The target is an Smr domain-containing protein from a Gemmatimonadota bacterium.

Target sequence: MSTRQRWSGGIADPATEVDLRGQRADEAEMALCRALDGAAVADLRELRVIHGLGTGALRKRVSEVLARDARVEDFRAGRPGEGGHGVTVVRIR

Starting nanobody, numbered sequentially along the chain: QVQLVESGGGLVQAGGSLRLSCAASGSISSNYMVGWYRQAPGKQRELVAAIISSGGTNYADSVKGRFTLSRDNAKNTVYLQMNSLKPEDTAVYYCNVASRNSYWGQGTQVTVSS

Modelled complex:
């Protein structure tokens, strides 16, 4: 079986979001950068970043990383059907 | 555009050490994550070590305790000290500034023989 068929179905679905809950901010930054790398390779236009509400430390770090990443066109808080303020929706250039 | 040049790779026996260098053509803001990636034949490129925007270091579990990052800002250079090398560390190693640059250099080959 080809590696292409193995990758497209399963990888594409998990690659449309990254769950950072439970991670320290430094770990989450590395995980977010890895997710953006994967999204760019897969030509994804959108990435959902799940960070939760908590103390706000993860949300703040996520916003800082996204604001300076040249691959990011813009980002916004999730809508009610998207997970609300515990999720950041990223549009990729 | 900042260019990154990797060097310091080579052939080393298992258990040995190498120090890789990532030299930048210009200043890299401390606000950007600088990372070392590796790609073994037939595998995806993976991020194994990074200086995070906070200035802290983070490592993949597969290299934690064996690899150490350091930075010399005067030389615009990031170093990866690799100790206790294993055959599975064999790969082309790349450095990149995450968040800003999808352009990859040629990398530096590390080969660990048993």
């Amino acid at each position: 079986m080809s590696t292409r068929q193995r990758w497209s179905g399963g990888i594409a679905d998990p690659a449309t979001e990254v769950d950072l809950r439970g991670q320290r901010a430094d770990e989450a930054e590395m995980a977010l950068c890895r997710a953006l790398d994967g999204a760019a390779v897969a030509d994804l236009r959108e990435l959902r970043v799940i960070h939760g509400l908590g103390t706000g430390a993860l949300r703040k770090r996520v916003s800082e990383v996204l604001a300076r990443d040249a691959r990011v066109e813009d980002f916004r808080a999730g809508r009610p059907g998207e997970g609300g303020h515990g999720v950041t929706v990223v549009r990729i250039r | 555009q900042v260019q990154l040049v990797e060097s310091g790779g080579g052939l080393v026996q298992a258990g040995g050490s190498l120090r890789l260098s990532c030299a930048a053509s210009g200043s890299i803001s401390s606000n950007y994550m600088v990372g070392w990636y590796r790609q073994a034949p037939g595998k995806q490129r993976e991020l194994v070590a990074a200086i995070i925007s906070s200035g802290g270091t983070n490592y993949a579990d597969s290299v934690k305790g064996r690899f150490t990052l350091s930075r010399d800002n005067a030389k615009n250079t990031v170093y990866l000290q690799m100790n206790s090398l294993k055959p599975e560390d064999t790969a082309v190693y790349y450095c990149n500034v995450a968040s800003r640059n999808s352009y990859w250099g040629q990398g530096t080959q590390v080969t660990v023989s048993s």

All structures and changes in binding described here were computed, not measured.

## Variant 1: S29T/V34M/I52F

The interaction between the target and the S29T/V34M/I52F variant was predicted to suffer. The binder's I52, in CDR2, had packed against D26 and E29 on a target helix, while S29 and V34 in CDR1 made no lasting contact. The variant found no reliable pose, and the starting design remained the current lead.

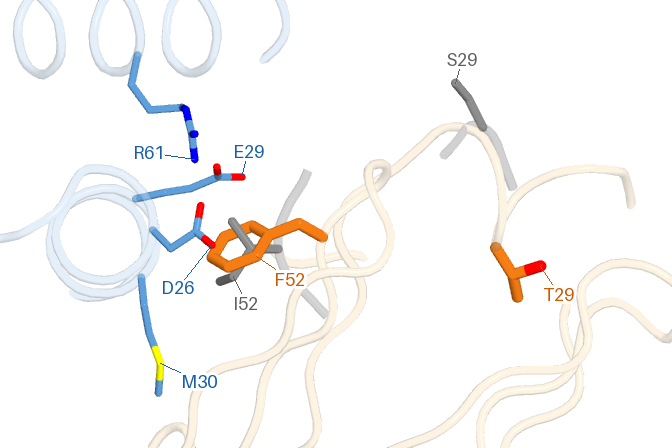
I52F and S29T overlaid on the earlier pose by target D26, E29, M30 and R61, with old side chains gray, new ones orange and target residues blue. Dashes in these pictures mark polar contacts in a single prediction; the text counts only contacts that most of the models share.

## Variant 2: V34M

Introduced alone into the current lead, V34M produced a predicted loss in binding. With no contact to lose and no dependable new pose, the interface offers no explanation. The longer methionine may have disturbed the nanobody's own packing.

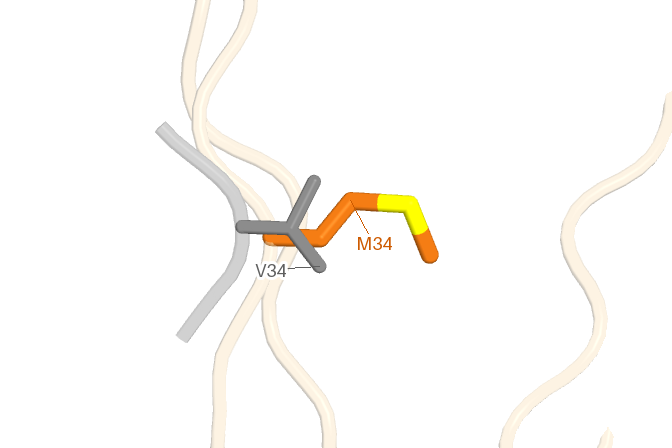
V34M overlaid on the earlier pose, with no target residue close enough to draw.

## Variant 3: M33A/I52F/A98K

M33A/I52F/A98K was likely a poorer binder than the current lead. The binder's M33 and A98 (CDR3) had both rested against target C33. Shrinking one and giving the other a long, charged side chain may have spoiled that nonpolar contact, but I52F came along too, and the pose was uncertain.

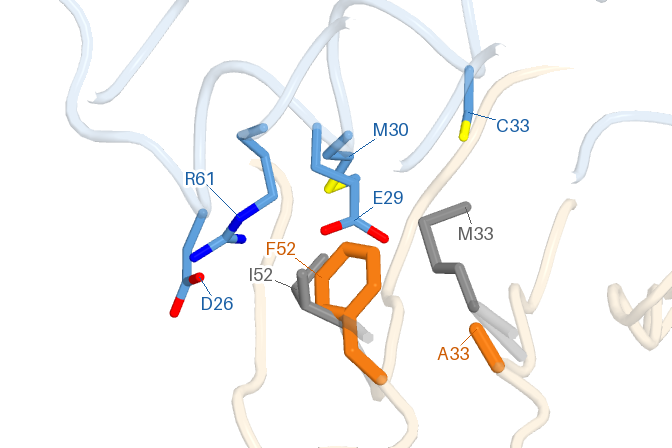
I52F and M33A overlaid on the earlier pose near target D26, E29, M30 and C33.

## Variant 4: Y32H/I52M/N58P

With Y32H/I52M/N58P, predicted affinity fell. All three positions had packed against the target: Y32 against its R68, I52 against its D26 and E29, and N58 against its M30. No convincing pose emerged to show which mutation mattered.

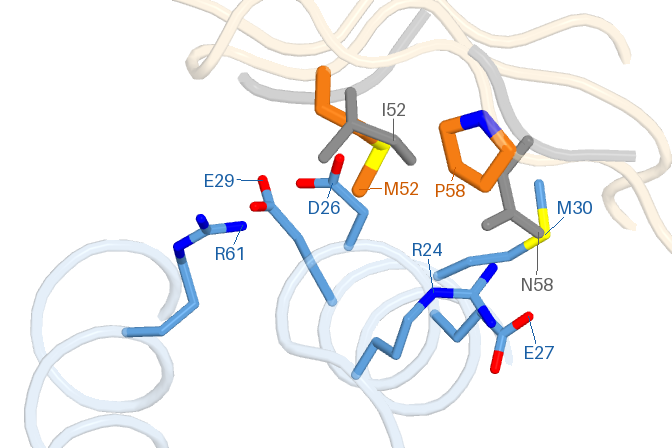
I52M and N58P near target D26, E27, E29 and M30.

## Variant 5: I52L/Y59S/S99N

The binder bearing I52L/Y59S/S99N far outperformed the current lead in the prediction, and replaced it. L52 kept isoleucine's packing against target D26 and E29, and CDR2 position 59 still only grazed target M30. In CDR3, S99 had hydrogen-bonded to target D69 and the backbone of A70, whereas N99 just brushed these residues and C33.

These contacts do not explain so large a gain. Leucine, which branches farther from the backbone, may fit the helix better, but it was not tested alone.

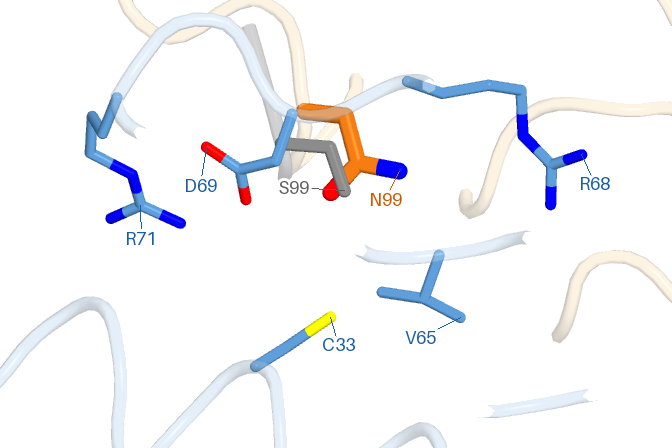
S99N near target C33, R68, D69 and R71.

## Variant 6: N31I/N58G/S59Y

Our model suggested that N31I/N58G/S59Y enhanced recognition of the target, making this the current lead. Position 31 in CDR1 lost a backbone hydrogen bond to target R68. G58 gave up most of asparagine's contact with target M30, which the restored Y59 only skimmed. Meanwhile, the binder's framework L47 gained packing against target C33, so the nanobody may have settled more snugly on the helix.

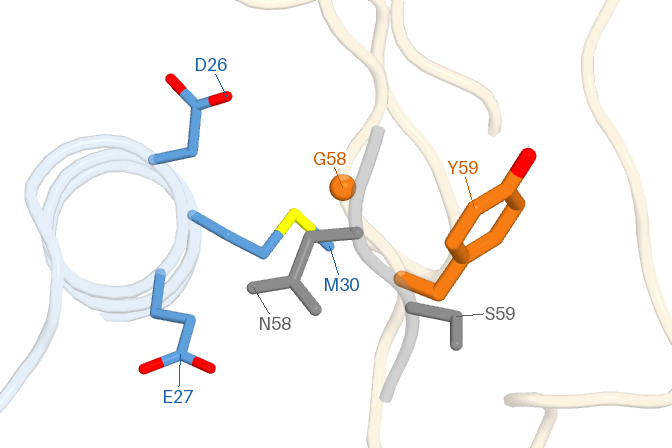
N58G and S59Y near target D26, E27 and M30.

## Variant 7: G56R

The predicted interaction suffered with G56R. This CDR2 glycine had lain at the edge of target D26, so an arginine might seem to offer a salt bridge. Instead, the binder adopted a different pose, with R56 hydrogen-bonding to the backbone of target A42 and D43 and packing against A42 and L44. The original pose may have had no room for it.

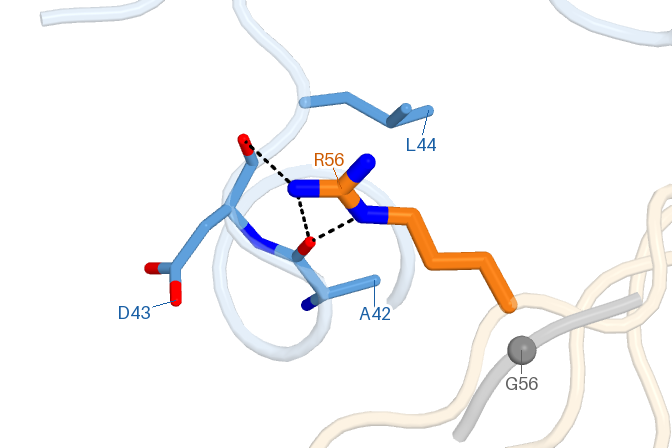
G56R by target A42, D43 and L44, with the old binder laid onto the new pose.

## Variant 8: M33N/L52F/A98K

In the current lead, M33N/L52F/A98K produced a large loss in predicted binding and left no credible pose. By now M33 only grazed target E29, and A98 target A70, while L52 still packed against D26 and E29. That makes position 52 a suspect, though not a proven one.

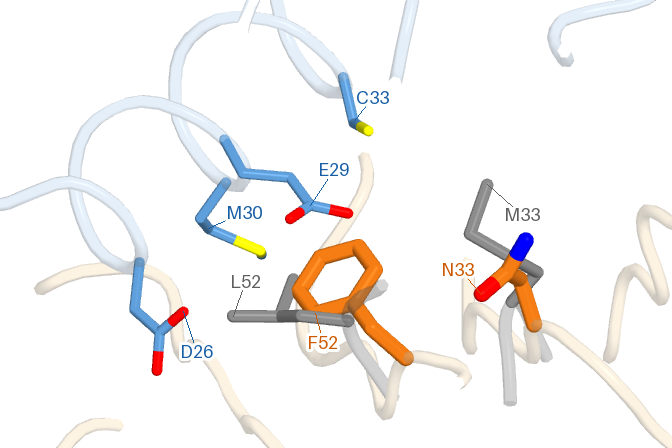
L52F and M33N overlaid on the earlier pose near target D26, E29, M30 and C33.

## Variant 9: M33N/V34M/L52F

M33N/V34M/L52F was likely a far poorer binder than the current lead, again without a settled pose. It shared the previous variant's polar residue at 33 and aromatic ring at 52, and V34M had already been unfavorable alone. Any of the three could have contributed.

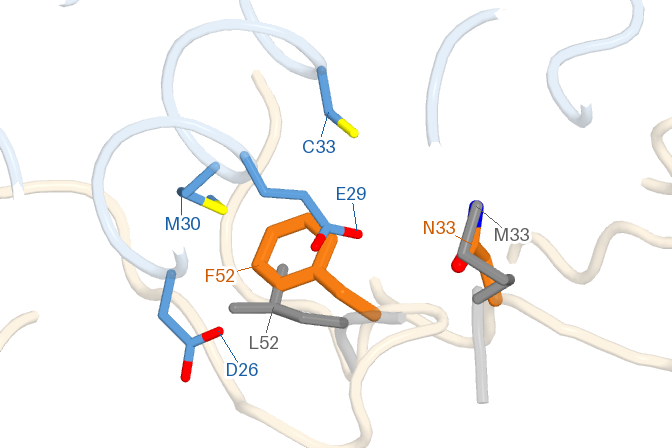
L52F and M33N overlaid on the earlier pose beside target D26, E29, M30 and C33.

## Variant 10: N101E

With N101E, predicted affinity rose, and the mutation was carried into the current lead. In CDR3, N101 had packed against target R71, while E101 only lightly touched target A70 and R93. No salt bridge appeared, but a negative charge plausibly suits these arginine-bearing loops.

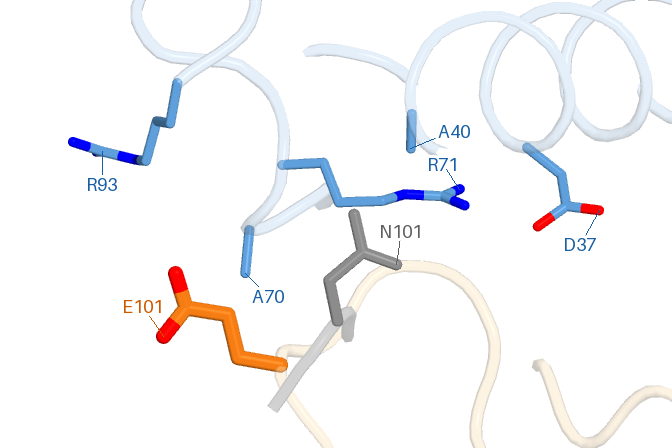
N101E near target A70, R71 and R93.

## Variant 11: L52F

The binder bearing only L52F was predicted to underperform the current lead by a wide margin. L52 had packed against target D26, E29 and now M30. F52 lay against target A15, G38 and A42 in a different pose. The rigid ring was probably too bulky for leucine's place on the helix, which may also help explain the earlier phenylalanine variants.

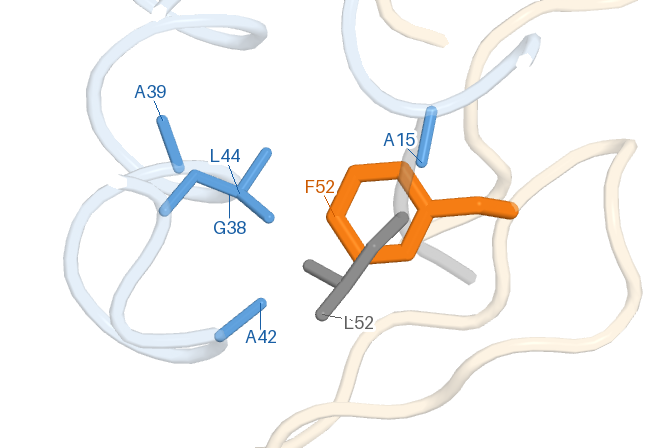
L52F by target A15, G38 and A42, with the old binder laid onto the new pose.

## Variant 12: S30D/L52F/N99S

The modelling suggested that S30D/L52F/N99S greatly hindered recognition. In the current lead, N99 packed against target D69 and shared a backbone hydrogen bond with A70. In the shifted pose, none of the three mutated residues held a contact, though position 30 had lacked one already.

The binder also lost the salt bridge from R45 to target D37, L47's packing on target C33 and S53's backbone hydrogen bond to target E29. A new hydrogen bond from its Y37 to target D37 evidently did not compensate.

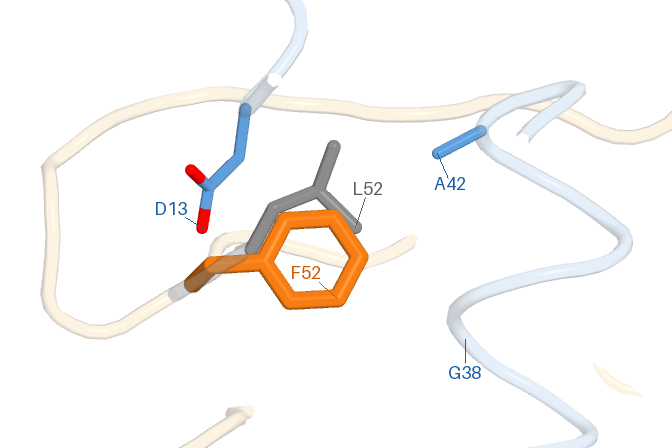
L52F near target D13, G38 and A42, with the old binder laid onto the new pose.

## Variant 13: V34M/L52F/A98K

The predicted interaction suffered badly with V34M/L52F/A98K. The pose shifted, moving F52 onto target I11, D37 and V41, while K98 grazed target A40 and V41 and M34 stayed out of contact. The same R45, L47 and S53 contacts disappeared, and the binder's R100 came near target R93, a potentially repulsive pairing.

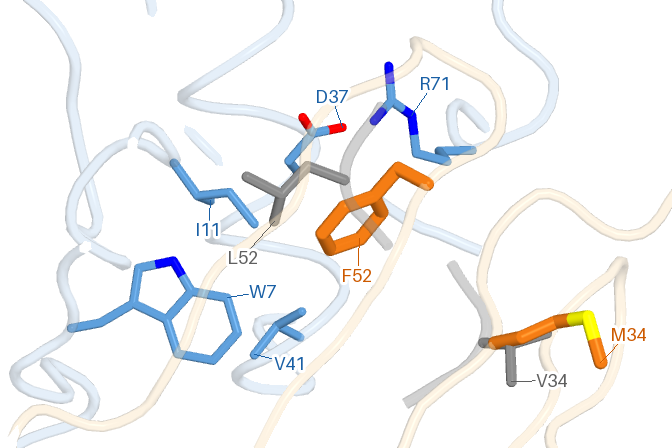
L52F and V34M with target I11, D37 and V41, the old binder laid onto the new pose.

## Variant 14: L52P/S53T/R100A

Introducing L52P/S53T/R100A produced a steep predicted loss, with no trustworthy pose. R100 had only brushed target A70, but S53 had hydrogen-bonded to target E29 right beside the L52 contact. Proline's constrained backbone and threonine's extra methyl could each have distorted this part of CDR2.

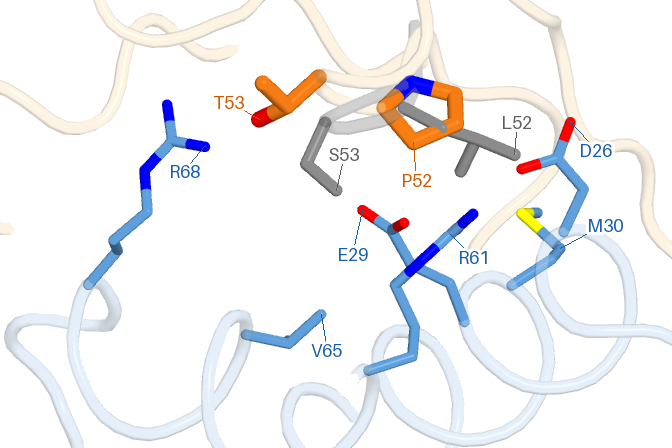
S53T and L52P overlaid on the earlier pose near target D26, E29, M30 and R68.

## Variant 15: L52K/Y59S/E101Q

L52K/Y59S/E101Q was likely a much poorer binder, and its pose was unresolved. Lysine might seem a match for target D26 and E29, but leucine's role there had been packing. E101Q also removed the charge near target R93, while Y59S, at the fringe of target M30, had appeared in an earlier lead.

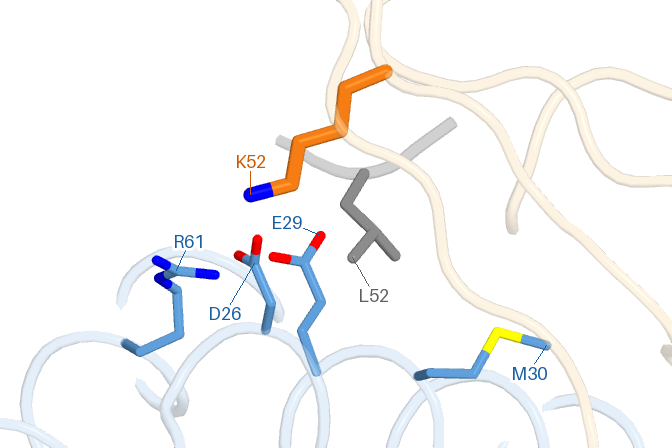
L52K overlaid on the earlier pose near target D26, E29, M30 and R61.

## Variant 16: L52I/N99T/E101N

With L52I/N99T/E101N, predicted affinity fell sharply and no clear pose remained. Two mutations restored starting residues, and N99T put a beta-branched side chain where the binder had met target D69 and A70. Undoing N101E probably cost something, but the effects cannot be separated.

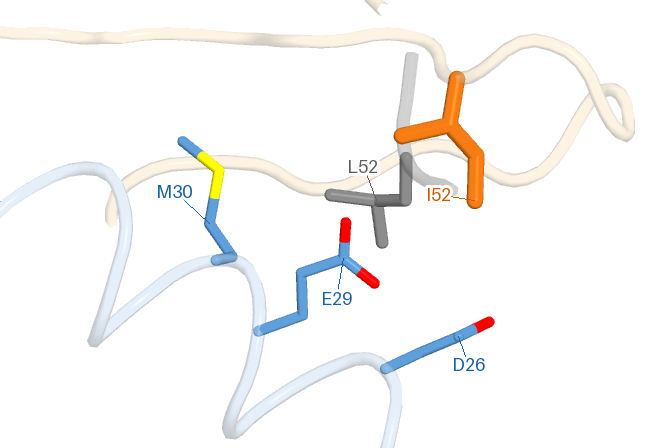
L52I overlaid on the earlier pose near target D26, E29 and M30.

## What this target wants

The best design was variant 10, carrying N31I/I52L/N58G/S99N/N101E. It had a confidently modelled interface and was predicted to bind far better than the start.

Final sequence: QVQLVESGGGLVQAGGSLRLSCAASGSISSIYMVGWYRQAPGKQRELVAAILSSGGTGYADSVKGRFTLSRDNAKNTVYLQMNSLKPEDTAVYYCNVANRESYWGQGTQVTVSS

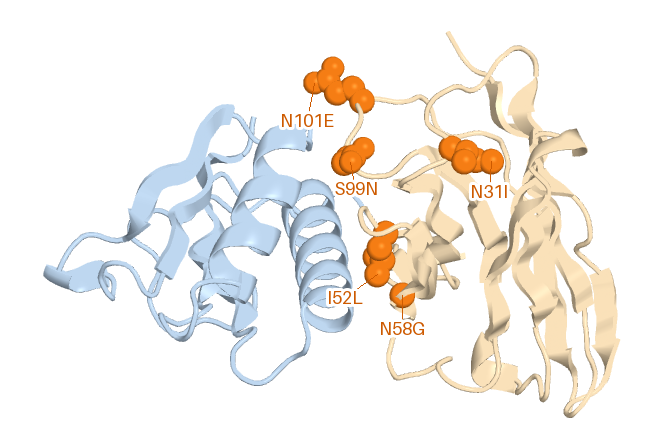
The final complex, with the target pale blue, the binder pale orange and side chains that differ from the start as orange spheres.

The predictions favor a binder that lies along the target helix from D26 to V41. At one end, CDR2 supplies L52 to pack against target D26, E29 and M30, with small hydroxyl side chains at S53 and S54 hydrogen-bonding to target E29 and D26, respectively.

The framework, never mutated here, covers the rest. Its nonpolar L47 packs against target M30, C33 and R34, and A60 against R34. Binder R45 and E46 form salt bridges with target D37 and R34, while Y37 rests on target D37 and Q44 reaches target G38 and V41. In CDR3, the predictions favor N99 against target D69 and A70, and an acidic residue at 101 near target R93.

They disfavor phenylalanine at binder position 52, arginine at 56 and methionine at 34, each of which lowered predicted binding alone. Every variant that replaced L52 fared far worse, although only phenylalanine was tested in isolation, so leucine is the choice to keep.